# A Nanobody at an Acidic, Glycine-Lined Site on a GLPGLI Family Protein

The target is a bacterial GLPGLI family protein, and the binder is a nanobody.

Target sequence: MSRKKTFDDGSYVEWVDRETLKYTSGDFSVLVWVDFEPGLFSGGRIIKASSIKNWDAKPAGSPATIDEDIKQDIINKIQQYYKSFKKKYRVEKSSD

Starting nanobody: EVQLVESGGGLVQAGGSLRLSCVASGIPSSLLGVAWYRQPPGNERDWVATILGRFILKADSVKGRFTVSRDNAKNTLYLQMNSLEPEDTATYYCWDQLRKIWGQGTLVTVSS

Predicted starting complex, target first:
């Protein structure tokens, strides 16, 4: 199946490797860490929201830090990504 | 074919205002991923502002002075520039991040 989901605003989420998604919007992108849920439930994903701090790619001179409202928008899009592939998930907001 | 055409540049005194327009043609949908850049004389192009979905990001140097807006019915992106300073003197360009297309630019000169 497709490893990429494109949204109405032209942004997209794609699977990069086993533990990493990439969110891209134009010249901005960020890598988002994803773990597997431990235990008996296979296929679950843990979205590491703390990994959404700074743009990994961006125009020179643009802000490095991802504003909280944009961070929440990215998280919402990753949730839509997993829903479209019928994958179970949860969001972990703290690295603790 | 896809084209971006900037307009609205000119000579203005410090403290003044200008409104730049970027008209897109050949683009069947909205102005997704379009940004403003500027190139001061003898310098490289600097990022000014980007529409990022429903969000607008702006360079710190123009924050509070420049406003970005769009009219999707006219396929037009606007840059309202207020409280202009001589440092804002540059050729201003549209950039389509998705299609990797530059406009031809419009010159803004801010005199002291």
């Amino acid at each position: 199946m497709s490893r990429k989901k494109t949204f109405d605003d032209g942004s997209y989420v794609e699977w990069v490797d086993r533990e990493t998604l990439k969110y891209t919007s134009g010249d901005f992108s960020v890598l988002v860490w994803v773990d597997f849920e431990p235990g008996l439930f296979s296929g679950g994903r843990i979205i590491k929201a703390s990994s959404i701090k700074n743009w990994d790619a961006k125009p020179a001179g643009s802000p490095a830090t991802i504003d909280e409202d944009i961070k929440q928008d990215i998280i919402n899009k990753i949730q839509q990504y997993y829903k479209s592939f019928k994958k179970k998930y949860r969001v972990e907001k703290s690295s603790d | 074919e896809v084209q971006l055409v900037e307009s609205g540049g000119g000579l203005v005194q410090a403290g003044g205002s200008l409104r730049l327009s970027c008209v897109a043609s050949g683009i069947p949908s909205s102005l997704l991923g379009v940004a403003w850049y500027r190139q001061p004389p003898g310098n490289e192009r600097d990022w000014v502002a980007t529409i990022l979905g429903r969000f607008i990001l702006k360079a710190d140097s123009v924050k509070g002075r420049f406003t970005v807006s769009r009219d999707n019915a006219k396929n037009t992106l606007y840059l309202q520039m207020n409280s202009l300073e001589p440092e804002d003197t540059a050729t201003y360009y549209c950039w389509d991040q998705l299609r990797k297309i530059w406009g031809q630019g419009t010159l803004v000169t801010v005199s002291s």

Every structure described here, and every gain, loss or tie, is a computational estimate and not a measurement. Residues are numbered sequentially along each chain.

## CDR2 Gly53 and CDR3 Lys100

The first variant carries G53N, compared with the starting design as baseline. Gly53 sits in the binder's CDR2 and makes only marginal contact with the target's Asp9. Carrying G53N, the binder is predicted to be impaired in binding relative to the baseline, which is kept. In the model, Asn53 lies against Asp9 and hydrogen-bonds to it. The added contacts therefore do not explain the loss.

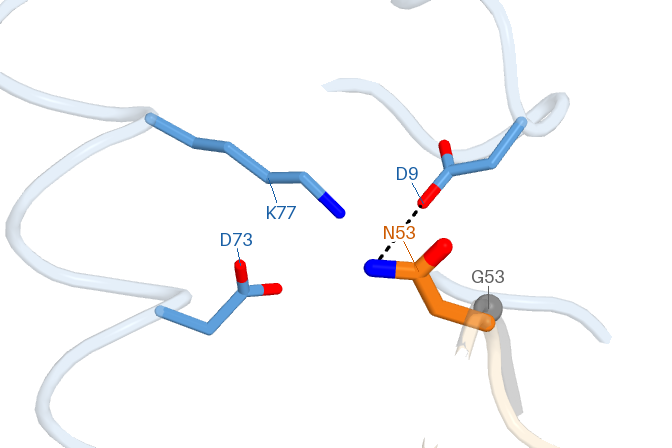
Close-up of G53N near target residues Asp9, Asp73 and Lys77, with the old side chain in gray, the new one in orange and the target's residues in blue. These views use one predicted model apiece and draw its polar contacts as dashes; the discussion ignores those that don't recur across predictions.

The next variant carries K100R. In the baseline, the binder's CDR3 residue Lys100 forms a salt bridge with the target's Asp27. The predicted binding call for K100R against the target is no change, and the baseline stands. Arg100 keeps the salt bridge with Asp27. Either basic side chain can probably supply the positive charge that this aspartate attracts.

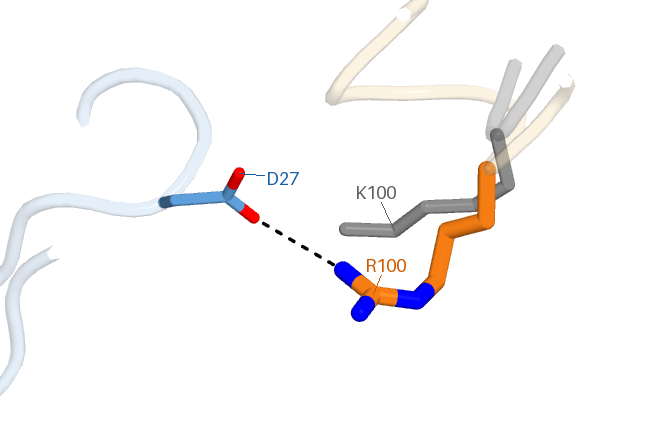
Close-up of K100R beside target residue Asp27.

## The nonpolar face of CDR1 and CDR2

Three mutations come together in the next variant: L32F, L52G and L57I. In the baseline, CDR1 Leu32 rests against the target's Asp9. In CDR2, Leu52 spans Ser25, Phe28, Trp55 and Ile70, while Leu57 touches Phe28. Following L32F, L52G and L57I, this binder is predicted to bind the target far less tightly, so the baseline is retained. The model gives no reliable placement for the new side chains, so their contacts cannot be read. Glycine at 52 removes a large nonpolar side chain, a plausible contributor, but the three effects are not separated.

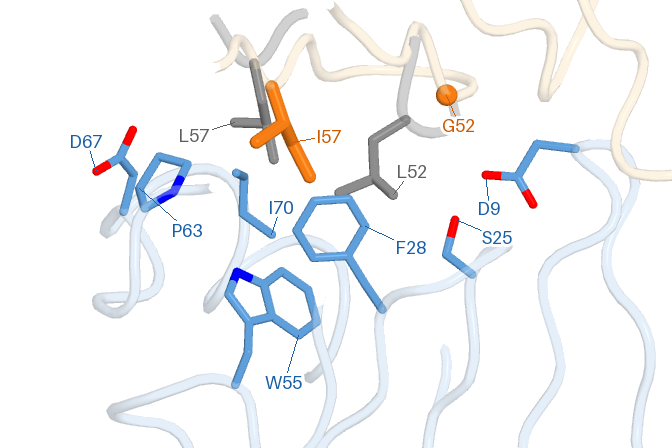
Close-up of L57I and L52G near target residues Asp9, Ser25, Phe28, Trp55, Pro63, Asp67 and Ile70.

Another CDR2 variant combines R54E, F55Y and L57Q. In the baseline, Arg54 forms a salt bridge with the target's Asp73, Phe55 lies over Asp69, Ile70 and Asp73, and Leu57 meets Phe28. It seems from the prediction that the R54E, F55Y and L57Q variant binds the target much less strongly than the baseline, which remains in place. The altered interface is not modelled with confidence. Glutamate would bring negative charge toward an acidic region, which may contribute, but the changes at 55 and 57 could matter too.

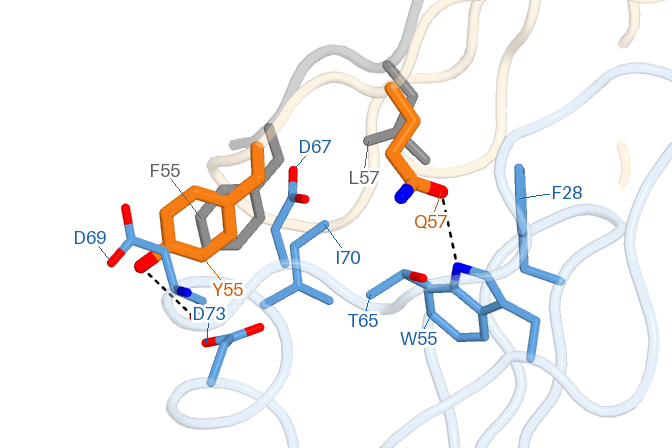
Close-up of F55Y and L57Q near target residues Phe28, Trp55, Thr65, Asp67, Asp69, Ile70 and Asp73.

## CDR1 position 33 and its CDR2 neighbors

G33L changes a CDR1 glycine that has no steady contact with the target. Honestly, the G33L mutant looks like an improvement in predicted binding, and it becomes the new baseline. Leu33 now rests against the target's Gly10 and Gly26. A likely reason is that its nonpolar side chain adds contact surface where glycine offered none.

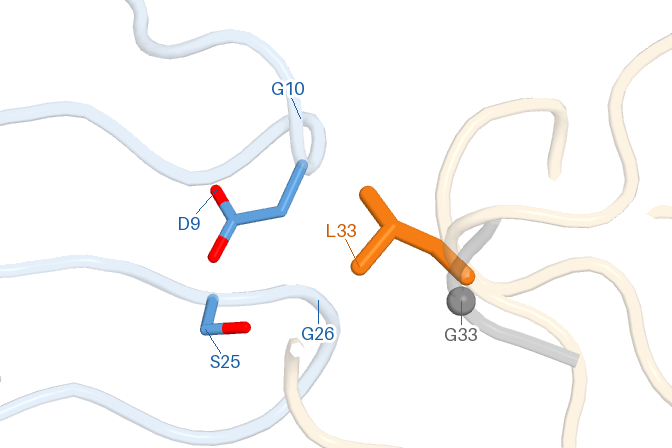
Close-up of G33L near target residues Asp9, Gly10, Ser25 and Gly26.

With Leu33 in place, R54K is tried alone. In this baseline's model, Arg54 only grazes the target's Asp69 and Asp73, without the salt bridge seen in the starting design. For the R54K variant, predicted affinity for the target relative to the baseline stays level, and the mutation is not carried forward. Lys54 has slight contact with Asp73. Retaining the positive charge may be enough to preserve the modest role of this position.

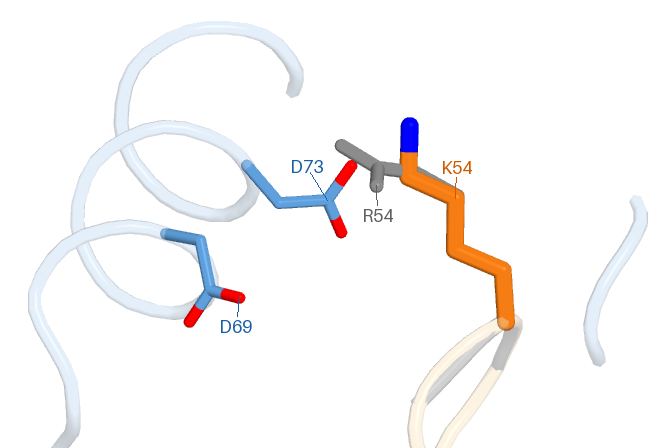
Close-up of R54K near target residues Asp69 and Asp73.

The next variant joins L33A, F55W and L57I. Before the change, Leu33 touches the target's Gly10 and Gly26, Phe55 covers Asp69, Ile70 and Asp73, and Leu57 meets Phe28. Carrying L33A, F55W and L57I, the binder is predicted to be severely impaired in binding relative to the baseline, which stays. Ala33 reaches Gly26 only weakly, and Trp55 loses Asp73 but keeps Asp69 and Ile70. Ile57 keeps Phe28 and adds Pro63 and Ile70. The shorter alanine side chain may cost contact surface, though the variant cannot apportion the loss.

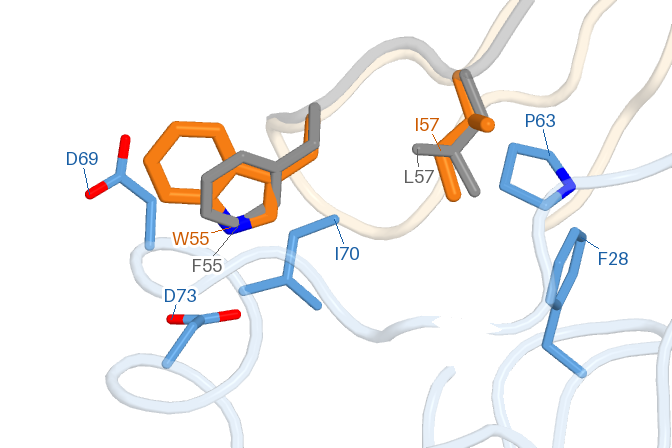
Close-up of F55W and L57I near target residues Phe28, Pro63, Asp69, Ile70 and Asp73.

## The CDR2 turn and the acidic rim

G53S returns to the CDR2 glycine that sits at the edge of contact with the target's Asp9. The predicted binding call for G53S against the target is no change, so Gly53 remains in the baseline. Ser53 hydrogen-bonds to Asp9 and Asp73, while the neighboring Leu52 loses its contact with Ile70. The new polar contacts may be offset by that lost nonpolar one.

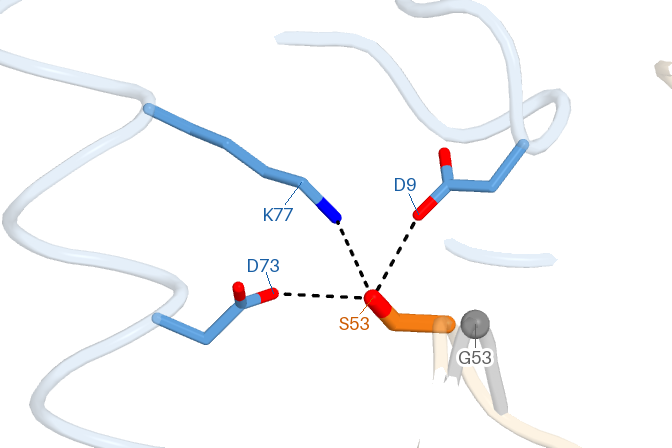
Close-up of G53S near target residues Asp9, Asp73 and Lys77.

L32N, R54K and Q97M are then made together. In the baseline, Leu32 touches the target's Asp9 and Arg54 only skims Asp69 and Asp73. CDR3 Gln97 lies against Gly26 and Asp27, with its side chain hydrogen-bonded to the backbone of Asp27. Following L32N, R54K and Q97M, this binder is predicted to bind the target more tightly, and all three mutations enter the new baseline. Asn32 still rests against Asp9, Lys54 forms a salt bridge with Asp73, and Met97 keeps Gly26 and Asp27 without the hydrogen bond. Leu52 no longer touches Ile70. Polar Asn32 may suit the acidic Asp9 better than leucine, but the gain belongs to the set. R54K alone made no difference in the preceding baseline.

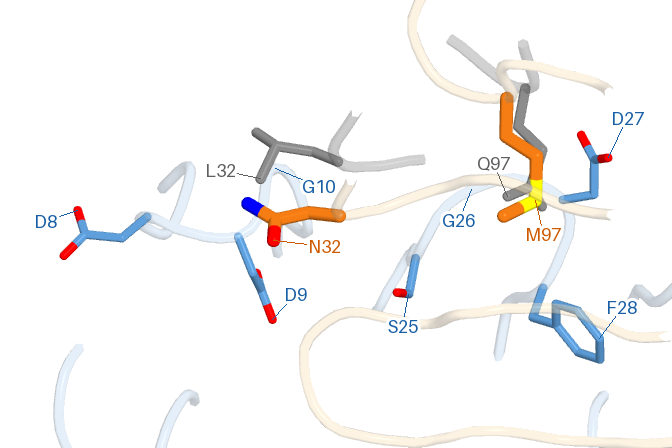
Close-up of Q97M and L32N near target residues Asp8, Asp9, Gly10, Ser25, Gly26, Asp27 and Phe28.

## The glycine-lined strand and the CDR2 core

L33Y replaces the CDR1 leucine, which now lies against the target's Gly10, Ser25 and Gly26. It seems from the prediction that the L33Y variant binds the target less strongly than the baseline, and Leu33 is kept. Tyr33 retains those contacts, adds Asp9, and hydrogen-bonds to Asp9 and to the backbone of Asp9 and Ser11. Meanwhile, Asn32 loses Asp9, Trp47 loses Pro59 and Thr50 loses Phe28. The larger tyrosine may gain its own contacts at its neighbors' expense.

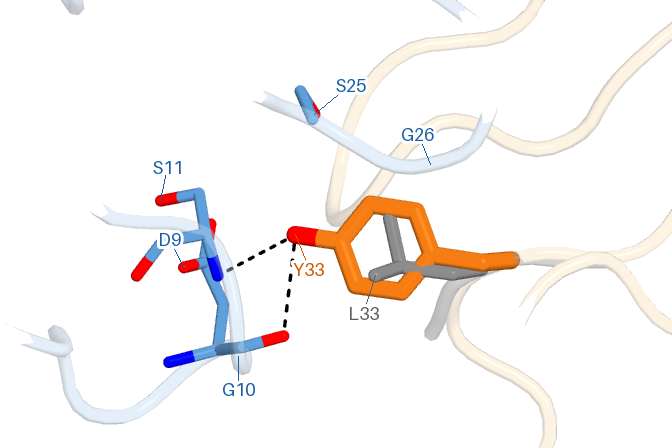
Close-up of L33Y near target residues Asp9, Gly10, Ser11, Ser25 and Gly26.

L52Y tests the CDR2 leucine that contacts the target's Ser25, Phe28 and Trp55. Honestly, the L52Y mutant looks like a large step backward in predicted binding, and the baseline is unchanged. Tyr52 keeps those contacts, adds Tyr23 and Ile70, and hydrogen-bonds to Tyr23. The contacts alone do not account for the loss; the larger, more polar side chain may simply suit this nonpolar spot poorly.

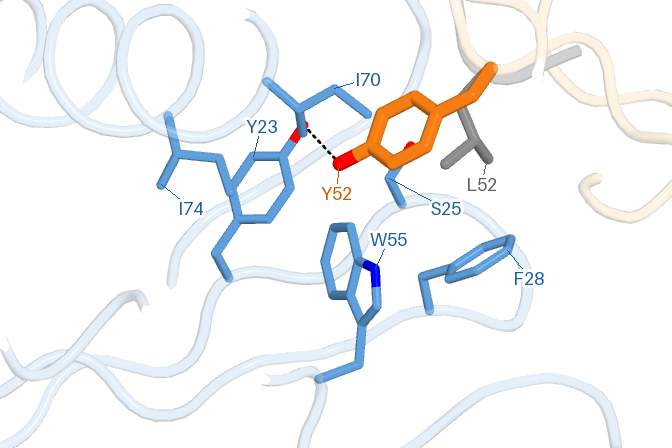
Close-up of L52Y near target residues Tyr23, Ser25, Phe28, Trp55, Ile70 and Ile74.

L52P changes the same residue, starting from the same contacts with Ser25, Phe28 and Trp55. For the L52P variant, predicted affinity for the target relative to the baseline falls sharply, so Leu52 stays. Pro52 has only a faint contact with Ser25. Trp47 gains Phe28 and Leu57 gains Ile70, but proline's smaller side chain probably leaves the central nonpolar contacts underfilled.

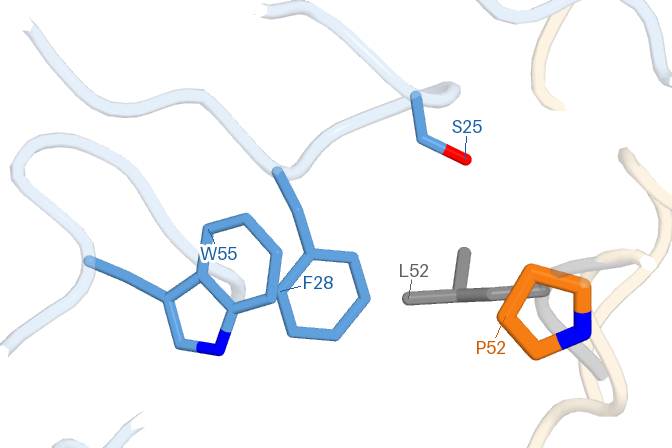
Close-up of L52P near target residues Ser25, Phe28 and Trp55.

## CDR2 and CDR3 together, then CDR1

The next variant carries L57N, M97H and K100R. In the baseline, Leu57 touches the target's Phe28, Met97 lies against Gly26 and Asp27, and Lys100 forms a salt bridge with Asp27. Carrying L57N, M97H and K100R, the binder is predicted to be greatly impaired in binding relative to the baseline, which is retained. No trustworthy arrangement of the new side chains emerges. Polar asparagine may be a poor partner for Phe28, but M97H is not isolated from it; K100R alone was neutral in the starting design.

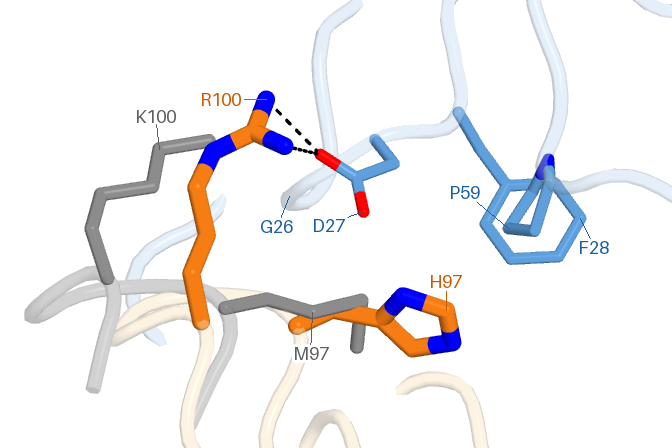
Close-up of M97H and K100R near target residues Gly26, Asp27, Phe28 and Pro59.

P28F, L33S and L57F are also combined. Pro28, in CDR1, has no steady target contact; Leu33 touches Gly10, Ser25 and Gly26, and Leu57 meets Phe28. The predicted binding call for P28F, L33S and L57F against the target is a large loss, and none is adopted. Their modelled positions are too uncertain to interpret. Serine's small, polar side chain may replace Leu33 poorly, but the bulk added at 28 and 57 is an equally open explanation.

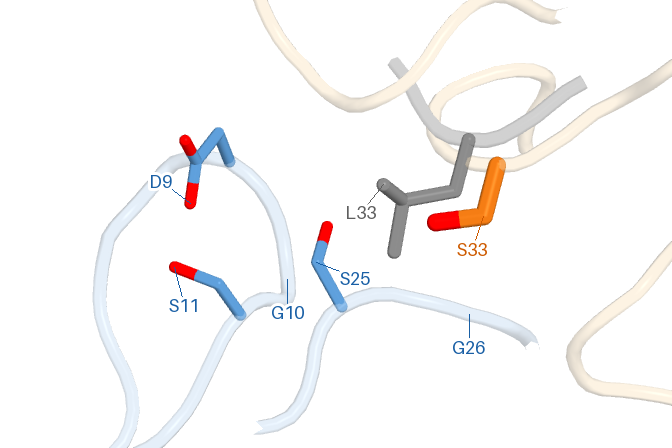
Close-up of L33S near target residues Asp9, Gly10, Ser11, Ser25 and Gly26.

## The CDR2 edge and the acidic loops

K58E reverses a charge at the edge of CDR2, where Lys58 has only slight contact with the target's Pro63. Following K58E, this binder is predicted to bind the target as tightly as the baseline, and Lys58 remains. Glu58 has the same slight contact. The position is probably too peripheral for its charge to matter much.

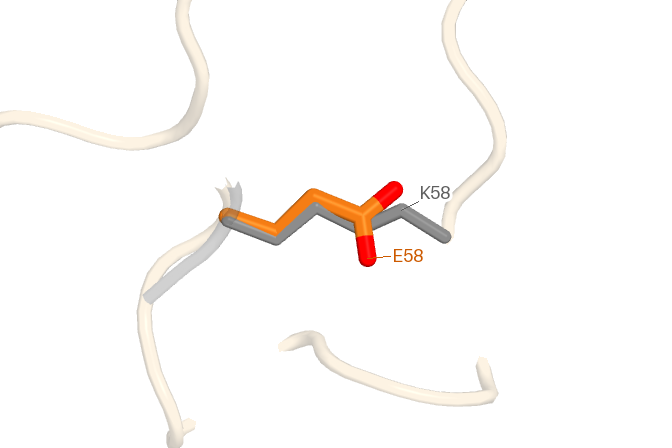
Close-up of K58E, with no target residue close enough to be drawn.

L33F, G53E and M97D form another variant. In the baseline, Leu33 contacts the target's Gly10, Ser25 and Gly26, Gly53 barely reaches Asp9, and Met97 lies against Gly26 and Asp27. It seems from the prediction that the L33F, G53E and M97D variant binds the target far less strongly than the baseline, which is left intact. Phe33 adds Asp9 and Ser11 to its contacts. Asn32 exchanges its packing against Asp9 for a hydrogen bond to that residue's backbone. Glu53 lies against Asp9, and Asp97 hydrogen-bonds to the backbone of Asp27, but each brings negative charge near an aspartate. That repulsion is a likely contributor, although L33F may also play a part.

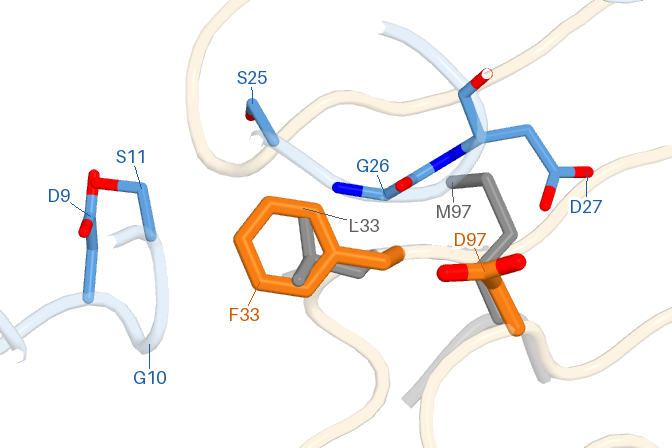
Close-up of L33F and M97D near target residues Asp9, Gly10, Ser11, Ser25, Gly26 and Asp27.

## The resulting interface

The best design carries L32N, G33L, R54K and Q97M, and its predicted binding is far better than that of the starting design.

Final nanobody: EVQLVESGGGLVQAGGSLRLSCVASGIPSSLNLVAWYRQPPGNERDWVATILGKFILKADSVKGRFTVSRDNAKNTLYLQMNSLEPEDTATYYCWDMLRKIWGQGTLVTVSS

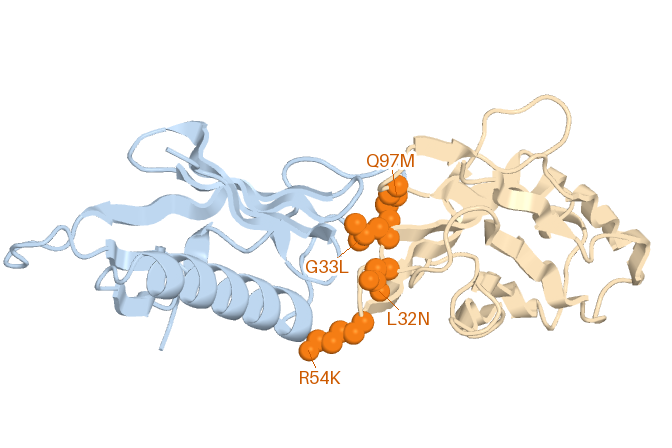
The whole final complex, with the target in pale blue, the binder in pale orange and the side chains that differ from the start as orange spheres.

## What this target wants from a binder

The predictions favor a nonpolar center flanked by positive charge. At binder position 52, leucine is the best choice tried: tyrosine and proline each cause large predicted losses alone. Leucine is also favored at 33, facing the target's Gly10, Ser25 and Gly26; tyrosine there is worse despite its extra hydrogen bonds. Phe55 and Leu57 cover Ile70 and Phe28, respectively, and are best kept, though their replacements were tested only in combinations.

Around this center, the target's aspartates favor basic partners. Position 54 accepts arginine or lysine near Asp73, and position 100 accepts either opposite Asp27. Acidic residues at 53, 54 and 97 appear only in variants with large predicted losses, so they are best avoided, with the caution that none was tested alone. At the peripheral position 58, charge seems to matter little.

Asn32 and Met97 belong to a favorable set, but their separate contributions are unknown. Gly53 is a sound default: serine is neutral and asparagine worse, so a new hydrogen bond to Asp9 does not guarantee better predicted binding. Trp47, Thr50 and Trp95 also contact the target in the final model, but they were never varied, so their preferences remain open.